The target is a DUF302 domain-containing protein from Gammaproteobacteria, possibly a single domain of it: MIYKKQTAKSVTTAFEAMQAAVKAHGFGVLHTYDFKQTLADKGFPLAHGCIVMEVCNPKQASEVLAMDMALNMALPCRVSIYEQDGTTWIGMVPPTEQLSLISGDERIAEAARGVEAAMKEMIDEAA

The starting binder is a nanobody, numbered sequentially along its chain: EVQLVESGGGVVQPGGSLRLSCVASRIDISDSVMAWYRQTPGNQRDWLATITGRGYADYADSVKGRFTVSRDNAKNTVYLQMNSLRPEDTALYYCRDLWDGYWGQGTLVTVSS

Structure prediction before any mutation:
Amino acid sequence: MIYKKQTAKSVTTAFEAMQAAVKAHGFGVLHTYDFKQTLADKGFPLAHGCIVMEVCNPKQASEVLAMDMALNMALPCRVSIYEQDGTTWIGMVPPTEQLSLISGDERIAEAARGVEAAMKEMIDEAA
Amino acid sequence: EVQLVESGGGVVQPGGSLRLSCVASRIDISDSVMAWYRQTPGNQRDWLATITGRGYADYADSVKGRFTVSRDNAKNTVYLQMNSLRPEDTALYYCRDLWDGYWGQGTLVTVSS
Repeated sequence: MIYKKQTAKSVTTAFEAMQAAVKAHGFGVLHTYDFKQTLADKGFPLAHGCIVMEVCNPKQASEVLAMDMALNMALPCRVSIYEQDGTTWIGMVPPTEQLSLISGDERIAEAARGVEAAMKEMIDEAA
Repeated sequence: EVQLVESGGGVVQPGGSLRLSCVASRIDISDSVMAWYRQTPGNQRDWLATITGRGYADYADSVKGRFTVSRDNAKNTVYLQMNSLRPEDTALYYCRDLWDGYWGQGTLVTVSS
């Protein structure tokens, strides 16, 4: 259900490594959420670091949306970097699992497998 | 014209091994994510394995531990090493370029006693 790897890096350092891995694989980071900072700014402290990245391969996104526009509701791919119980994790809900919630079309699953393999490799490299 | 050509299929006994090759022409697959599928008559193609350009590999549960995907980018080729073959592995085996969407023509593997 969840793909995750632990790392000895801090959240900040793992985030920097993940940004580099995304770029090295020809993907882009569309947006980043720093939940700890955002909640603190709104008066709700969070003790643990948590950064979420929205990651996209534009060609693959274009191809799946051409098959079914409803898939936009599961795009772009999200990768999380967070602390839990003294451990830093990098993880995601795999794209094949997320897109299957919207469509059972095997062509969509096939497109998602390529993205998923690349993202697992990025996570492994950054960890 | 872009082509993916599988080879190495044949007839083997249960427990045997085969090594399949997929050679690409008129497209460089070095940076592409490549996959192996198989198909029995009347059924959809089943995903078996995926390999990234940099060598990260992932497998379907049905073949994990028995099959190994690899690549030689200098030869523009992807391989599937199939060990401990079973009668249910009998199928037409295809490679695919997942980034560019190309399929090969397939190579037949028959496992029979």

All structures and binding effects described here are computed, not measured.

## Step 1: R54K

R54, in the binder's CDR2 loop, forms a salt bridge with E125 on a target helix. With lysine in its place, computed binding goes down. The variant cannot be placed reliably on the target, so its contacts are unknown. Since lysine keeps the positive charge, arginine's reach or its broad guanidinium group may be what matters.

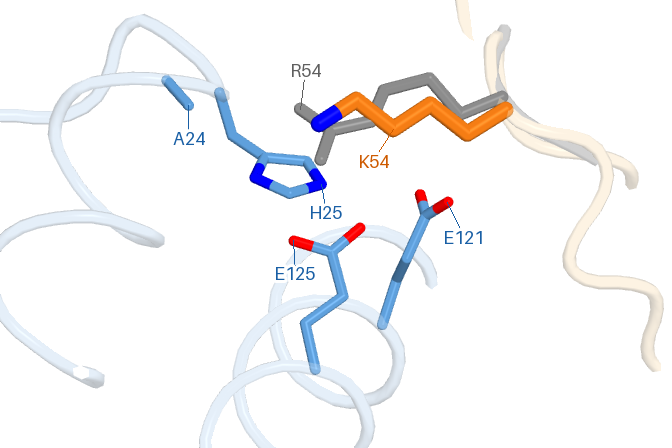
R54K near target A24, H25, E121 and E125, with the old side chain in gray, the new one in orange and target residues in blue. Each close-up shows one of several predicted models, with close polar atoms joined by dashes; the text goes by what most predictions agree on, which may be fewer bonds.

## Step 2: Y56D

Y56, also in CDR2, lies against target K120 and E121. Replacing it with aspartate is predicted to destabilize the complex. No dependable bound arrangement emerges, but a short acid would plausibly give up the ring's packing while bringing negative charge close to E121.

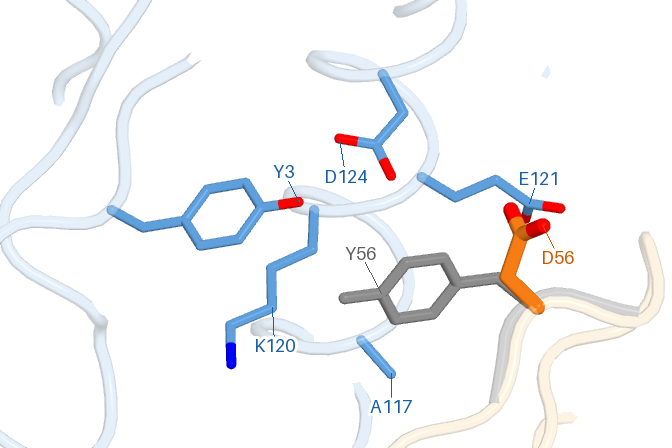
Y56D laid onto the earlier design's pose, near target A117, K120, E121 and D124.

## Step 3: L98V

L98 in CDR3 rests on target R113 and G114, and this mutation shortens it to valine. The modelled interface improves greatly, and L98V becomes the running best. V98 packs against target E110 instead. Binder framework residue Y37 gains hydrogen bonds to target E110 and R113, and binder R54 now touches target H25. The smaller side chain probably lets the nanobody settle differently against the helix, benefiting residues well beyond the mutation.

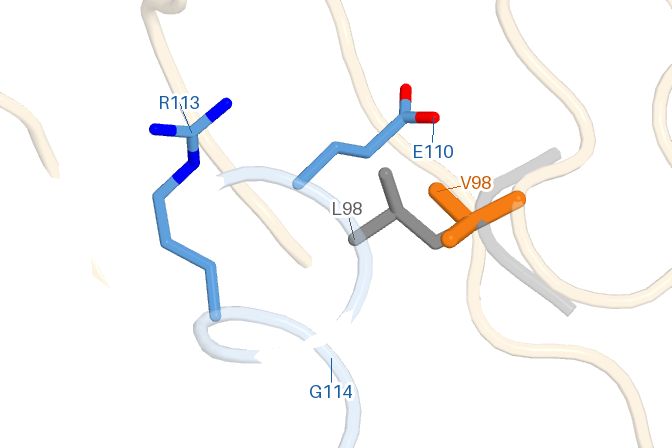
L98V beside target E110, R113 and G114.

## Step 4: Y56R

In the running best, binder Y56 covers target A117, K120 and E121 and makes a backbone hydrogen bond to E121. Arginine here sends computed binding sharply down. R56 keeps those contacts and adds a salt bridge to target D124, but its charge sits near K120, which loses its salt bridge with binder D58. The new ion pair apparently cannot repay that disturbance and the loss of the aromatic ring.

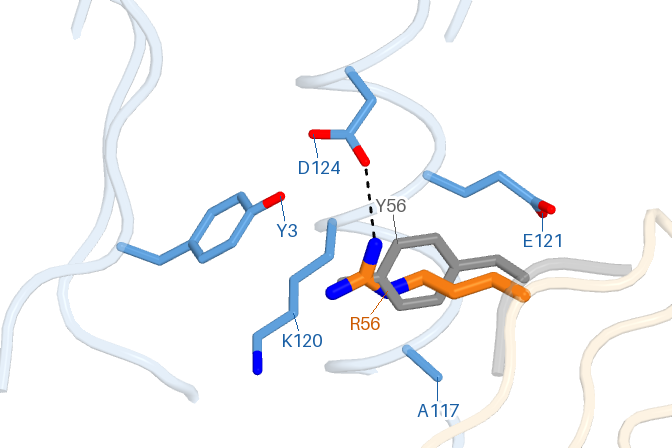
Y56R among target A117, K120, E121 and D124.

## Step 5: V98I

Binder V98, which packs against target E110, grows by one carbon to isoleucine. The modelled interface deteriorates. I98 touches the same residue and nothing changes elsewhere, so the contacts do not explain the result, though the space may be too tight for the extra bulk.

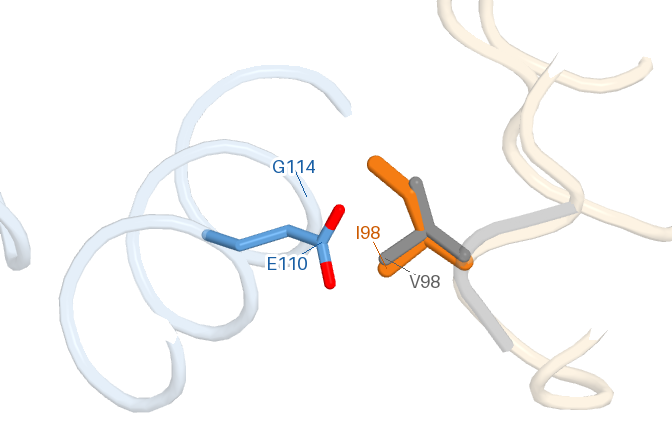
V98I next to target E110 and G114.

## Step 6: V98A

The same valine against target E110 is trimmed to alanine, which is predicted to destabilize the complex severely. A98 only grazes target Q60. Binder Y37 loses both hydrogen bonds and binder R96 loses its packing on E110, although binder T50 and W103 pick up contacts. Taken with leucine and isoleucine, this suggests a narrow size window in which valine best supports its neighbours.

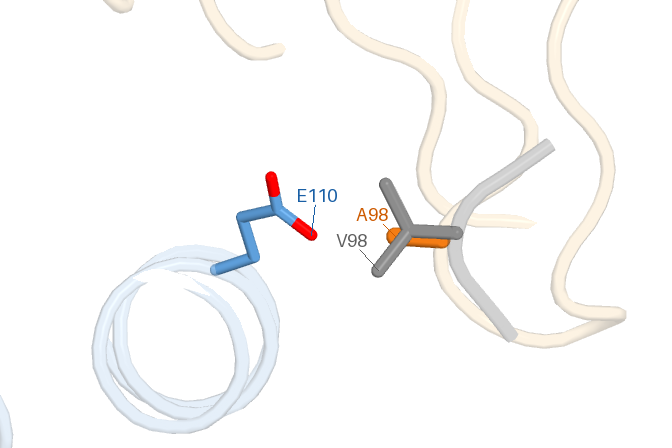
V98A with target E110.

## Step 7: D58N

D58 in CDR2 forms a salt bridge with target K120 but also lies near the like charge of target E116. When it becomes neutral asparagine, computed binding goes down. N58 makes only marginal contact with target A117 and K120. The attraction to K120 seems to be worth more than relief from the repulsion.

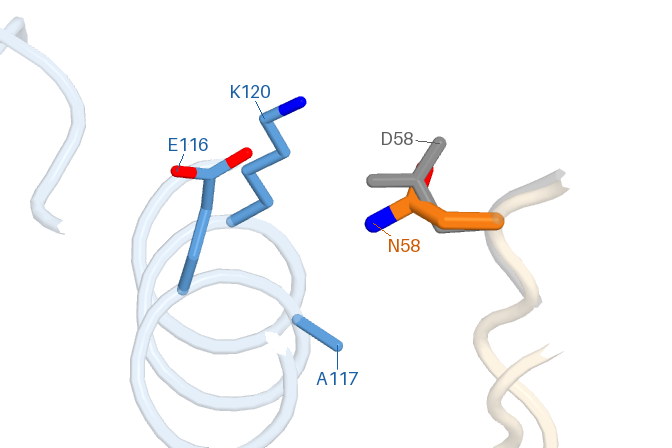
D58N near target E116, A117 and K120.

## Step 8: R96Y

R96 in CDR3 both packs against target E110 and pairs with its charge. Tyrosine at this position makes the modelled interface deteriorate. Y96 hardly reaches E110, and the hydrogen bonds of binder Y37 and the packing of binder V98 disappear, while binder T50 and W103 gain contacts. Arginine probably helps organize the whole cluster around E110.

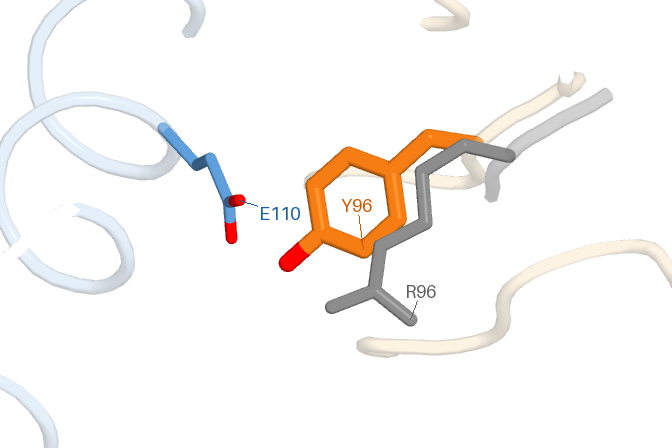
R96Y opposite target E110.

## Step 9: R96K

Lysine replaces binder R96, offering a different positive group to its salt-bridge partner, target E110. Computed binding goes down steeply. K96 retains both the packing and the salt bridge, so the contacts leave this large loss unexplained. Arginine's flat shape and hydrogen-bond geometry may count for more than charge alone.

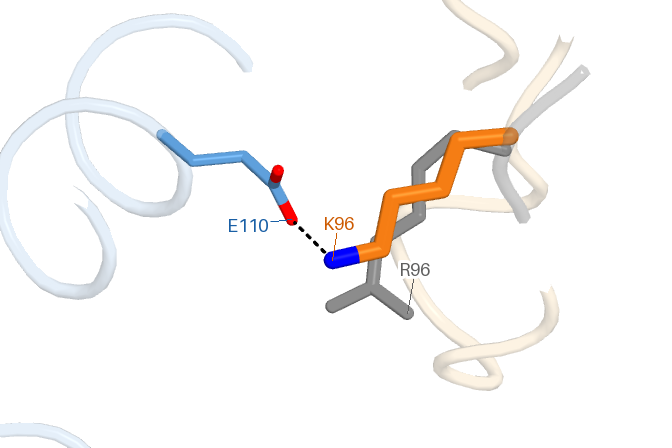
R96K beside target E110.

## Step 10: R54P

Binder R54 now touches target H25 as well as pairing with target E125. A proline here is predicted to destabilize the complex strongly, and the variant has no trustworthy placement on the target. Proline cannot form the salt bridge, and its constrained backbone may also distort CDR2.

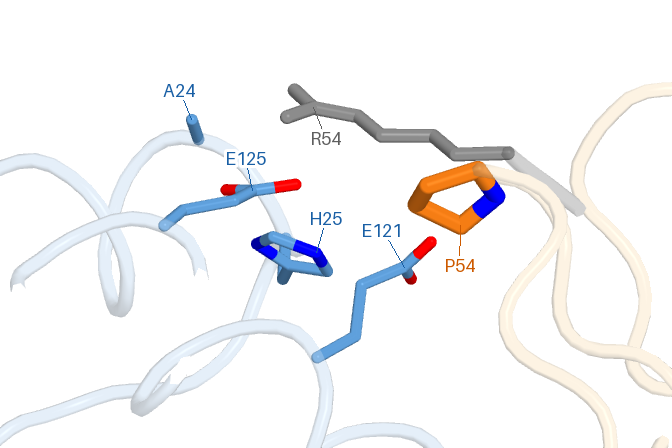
R54P laid onto the earlier design's pose, near target A24, H25, E121 and E125.

## Step 11: G55S

G55 in CDR2, which only brushes target E121, becomes serine. The modelled interface deteriorates. S55 has the same faint contact, so any cause probably lies within the loop, where glycine can adopt backbone angles that are costly for other residues.

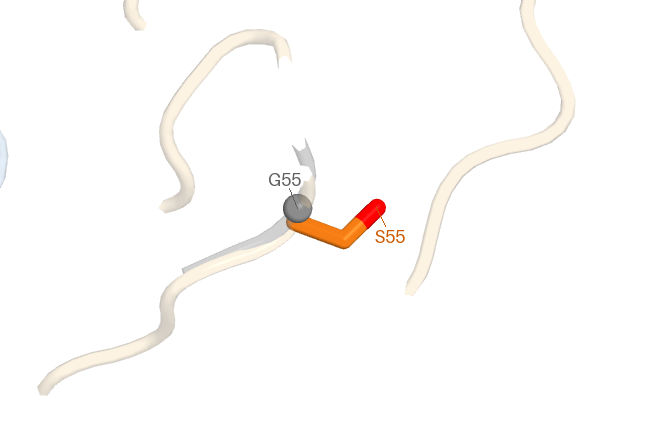
G55S, with no target residue close enough to be drawn.

## Step 12: Y56Q

Glutamine replaces binder Y56, whose ring lies across target A117, K120 and E121. Computed binding goes down by a wide margin. Q56 still packs against these residues, but the backbone hydrogen bond to E121 is gone. Arginine keeps that bond and also fares badly, so the likelier shared cause is the exchange of a rigid, flat ring for a flexible chain.

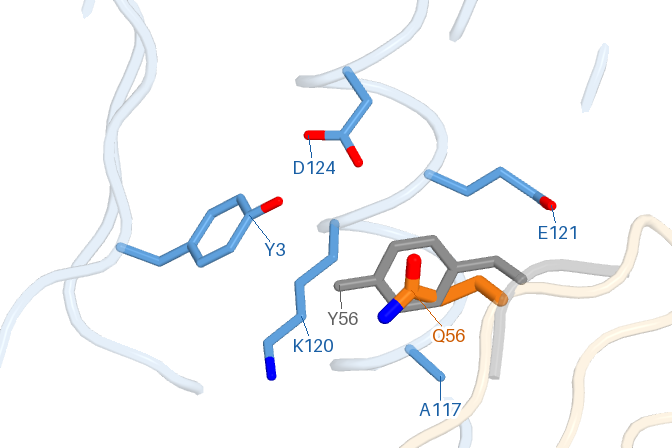
Y56Q with target A117, K120, E121 and D124.

## Step 13: T52S

T52 in CDR2 packs against target A117 and A118 and hydrogen-bonds to target E121. Removing its methyl group to give serine is predicted to destabilize the complex. S52 keeps the hydrogen bond and the A117 contact but loses A118, and a backbone hydrogen bond to E121 shifts from binder Y56 to binder R54. Keeping a polar hydroxyl with less packing around it may be a poor trade.

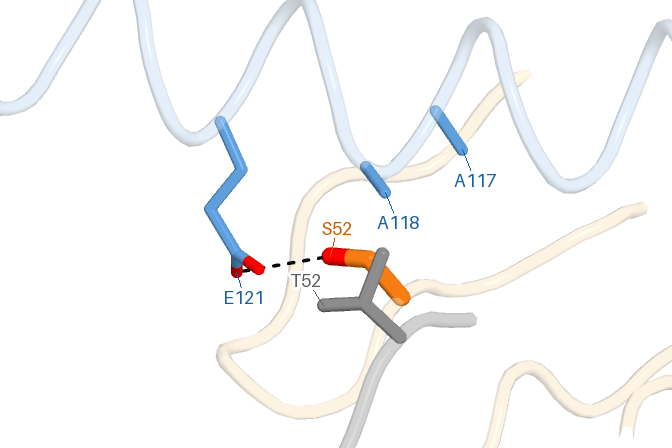
T52S near target A117, A118 and E121.

## Step 14: T52A

Alanine removes both the methyl and the hydroxyl of binder T52, which touches target A117 and A118 and hydrogen-bonds to E121. Computed binding goes up, and T52A+L98V becomes the running best. A52 packs against A117 and E121. Binder R54 gains packing on target E125 and a backbone hydrogen bond to E121, this time without Y56 losing its own, and binder V33 meets target G114. With no hydroxyl present, E121 may be freer to engage the loop's backbone, which would explain why alanine and serine differ.

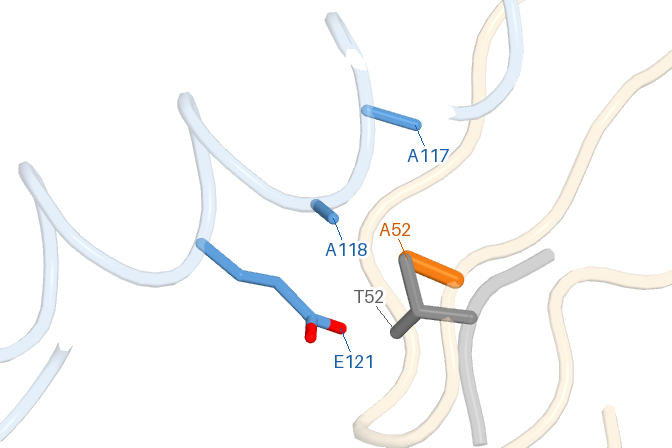
T52A beside target A117, A118 and E121.

## Step 15: G53Y

G53 in CDR2 makes only glancing contact with target E121, and this mutation gives it a tyrosine side chain. The modelled interface improves, making T52A+G53Y+L98V the running best. Y53 rests against target H25, hydrogen-bonds to that residue's backbone, and uses its own backbone to bond to E121. Binder R54 gives up packing on target E121 and E125 but gains a hydrogen bond to H25, while binder Y56 reaches target D124. The ring appears to fill unused space and extend the interface over H25.

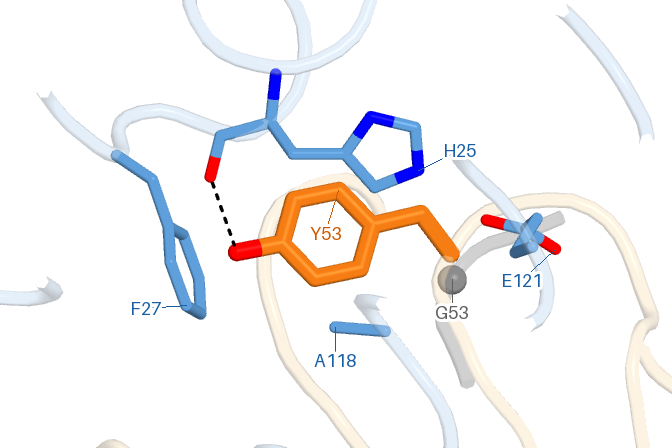
G53Y among target H25, F27, A118 and E121.

## Step 16: Y56H

Binder Y56, now spanning target A117, K120, E121 and D124, becomes histidine. Computed binding is essentially unchanged, and the running best keeps tyrosine. H56 preserves the backbone hydrogen bond to E121 and most of the packing, with a hydrogen bond replacing the packing on D124. This supports the idea that a flat aromatic ring matters more here than tyrosine specifically.

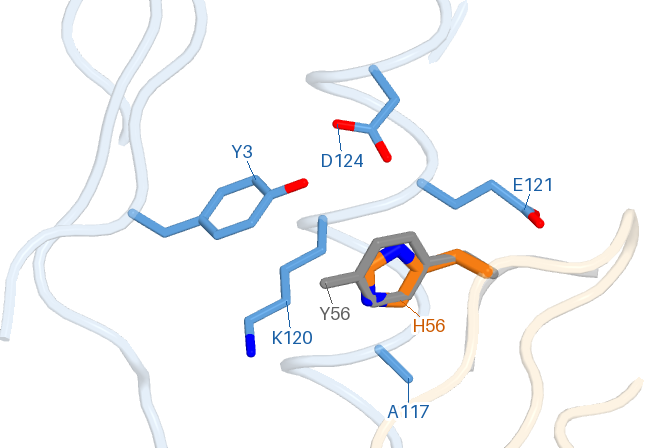
Y56H near target A117, K120, E121 and D124.

## Step 17: W99S

W99 in CDR3 nestles against target F27, Q60, G114 and V115 and makes a backbone hydrogen bond to target K59. Serine in its place is predicted to destabilize the complex. Only the backbone bond survives at this position, and binder Y53 loses its hydrogen bond to the backbone of target H25. The large indole probably covers a mostly nonpolar patch that serine is too small to fill.

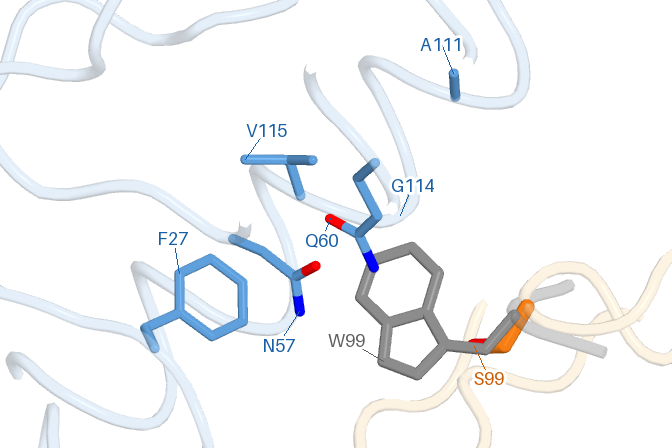
W99S with target F27, Q60, G114 and V115.

## The resulting design

The best design overall is T52A+G53Y+L98V, with a confidently modelled interface and computed binding far above that of the starting nanobody.

Its sequence is: EVQLVESGGGVVQPGGSLRLSCVASRIDISDSVMAWYRQTPGNQRDWLATIAYRGYADYADSVKGRFTVSRDNAKNTVYLQMNSLRPEDTALYYCRDVWDGYWGQGTLVTVSS

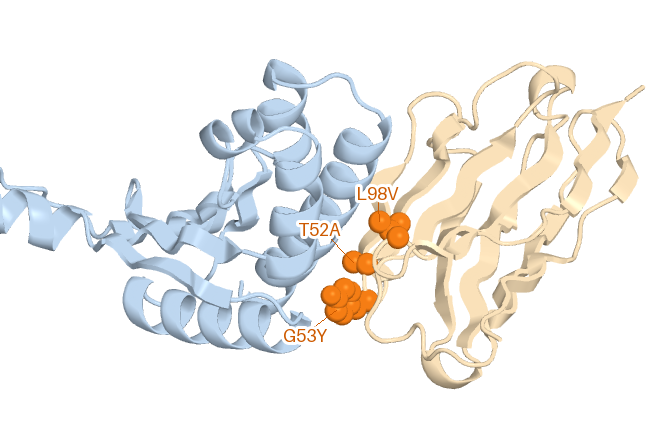
The whole final complex, with the target in pale blue, the binder in pale orange and the side chains of T52A+G53Y+L98V as orange spheres.

## What this target wants from a binder

The predictions favor a binder that holds the target's helical stretch from E110 to E125 at both ends. Around target E110 and R113, they favor arginine at binder position 96 for the salt bridge and valine at 98, whose size appears to let framework Y37 form its hydrogen bonds. Nearby, tryptophan at binder position 99 supplies broad packing against target F27 and V115.

Around target E121, they favor a CDR2 that offers backbone hydrogen bonds, with a small, nonpolar alanine at 52 and glycine at 55. The loop's other side chains secure the surroundings: tyrosine at 53 against target H25, arginine at 54 for target E125, a tyrosine or histidine ring at 56 over target A117 and K120, and aspartate at 58 to pair with K120.

The mutations to avoid, on these predictions, are lysine or the tested neutral residues in place of either arginine, larger or smaller side chains at 98, non-aromatic ones at 56, loss of the charge at 58, and serine at 52, 55 or 99. Keeping a charge or adding a polar contact is not enough by itself, as computed binding to this target seems to depend just as much on side-chain size and shape.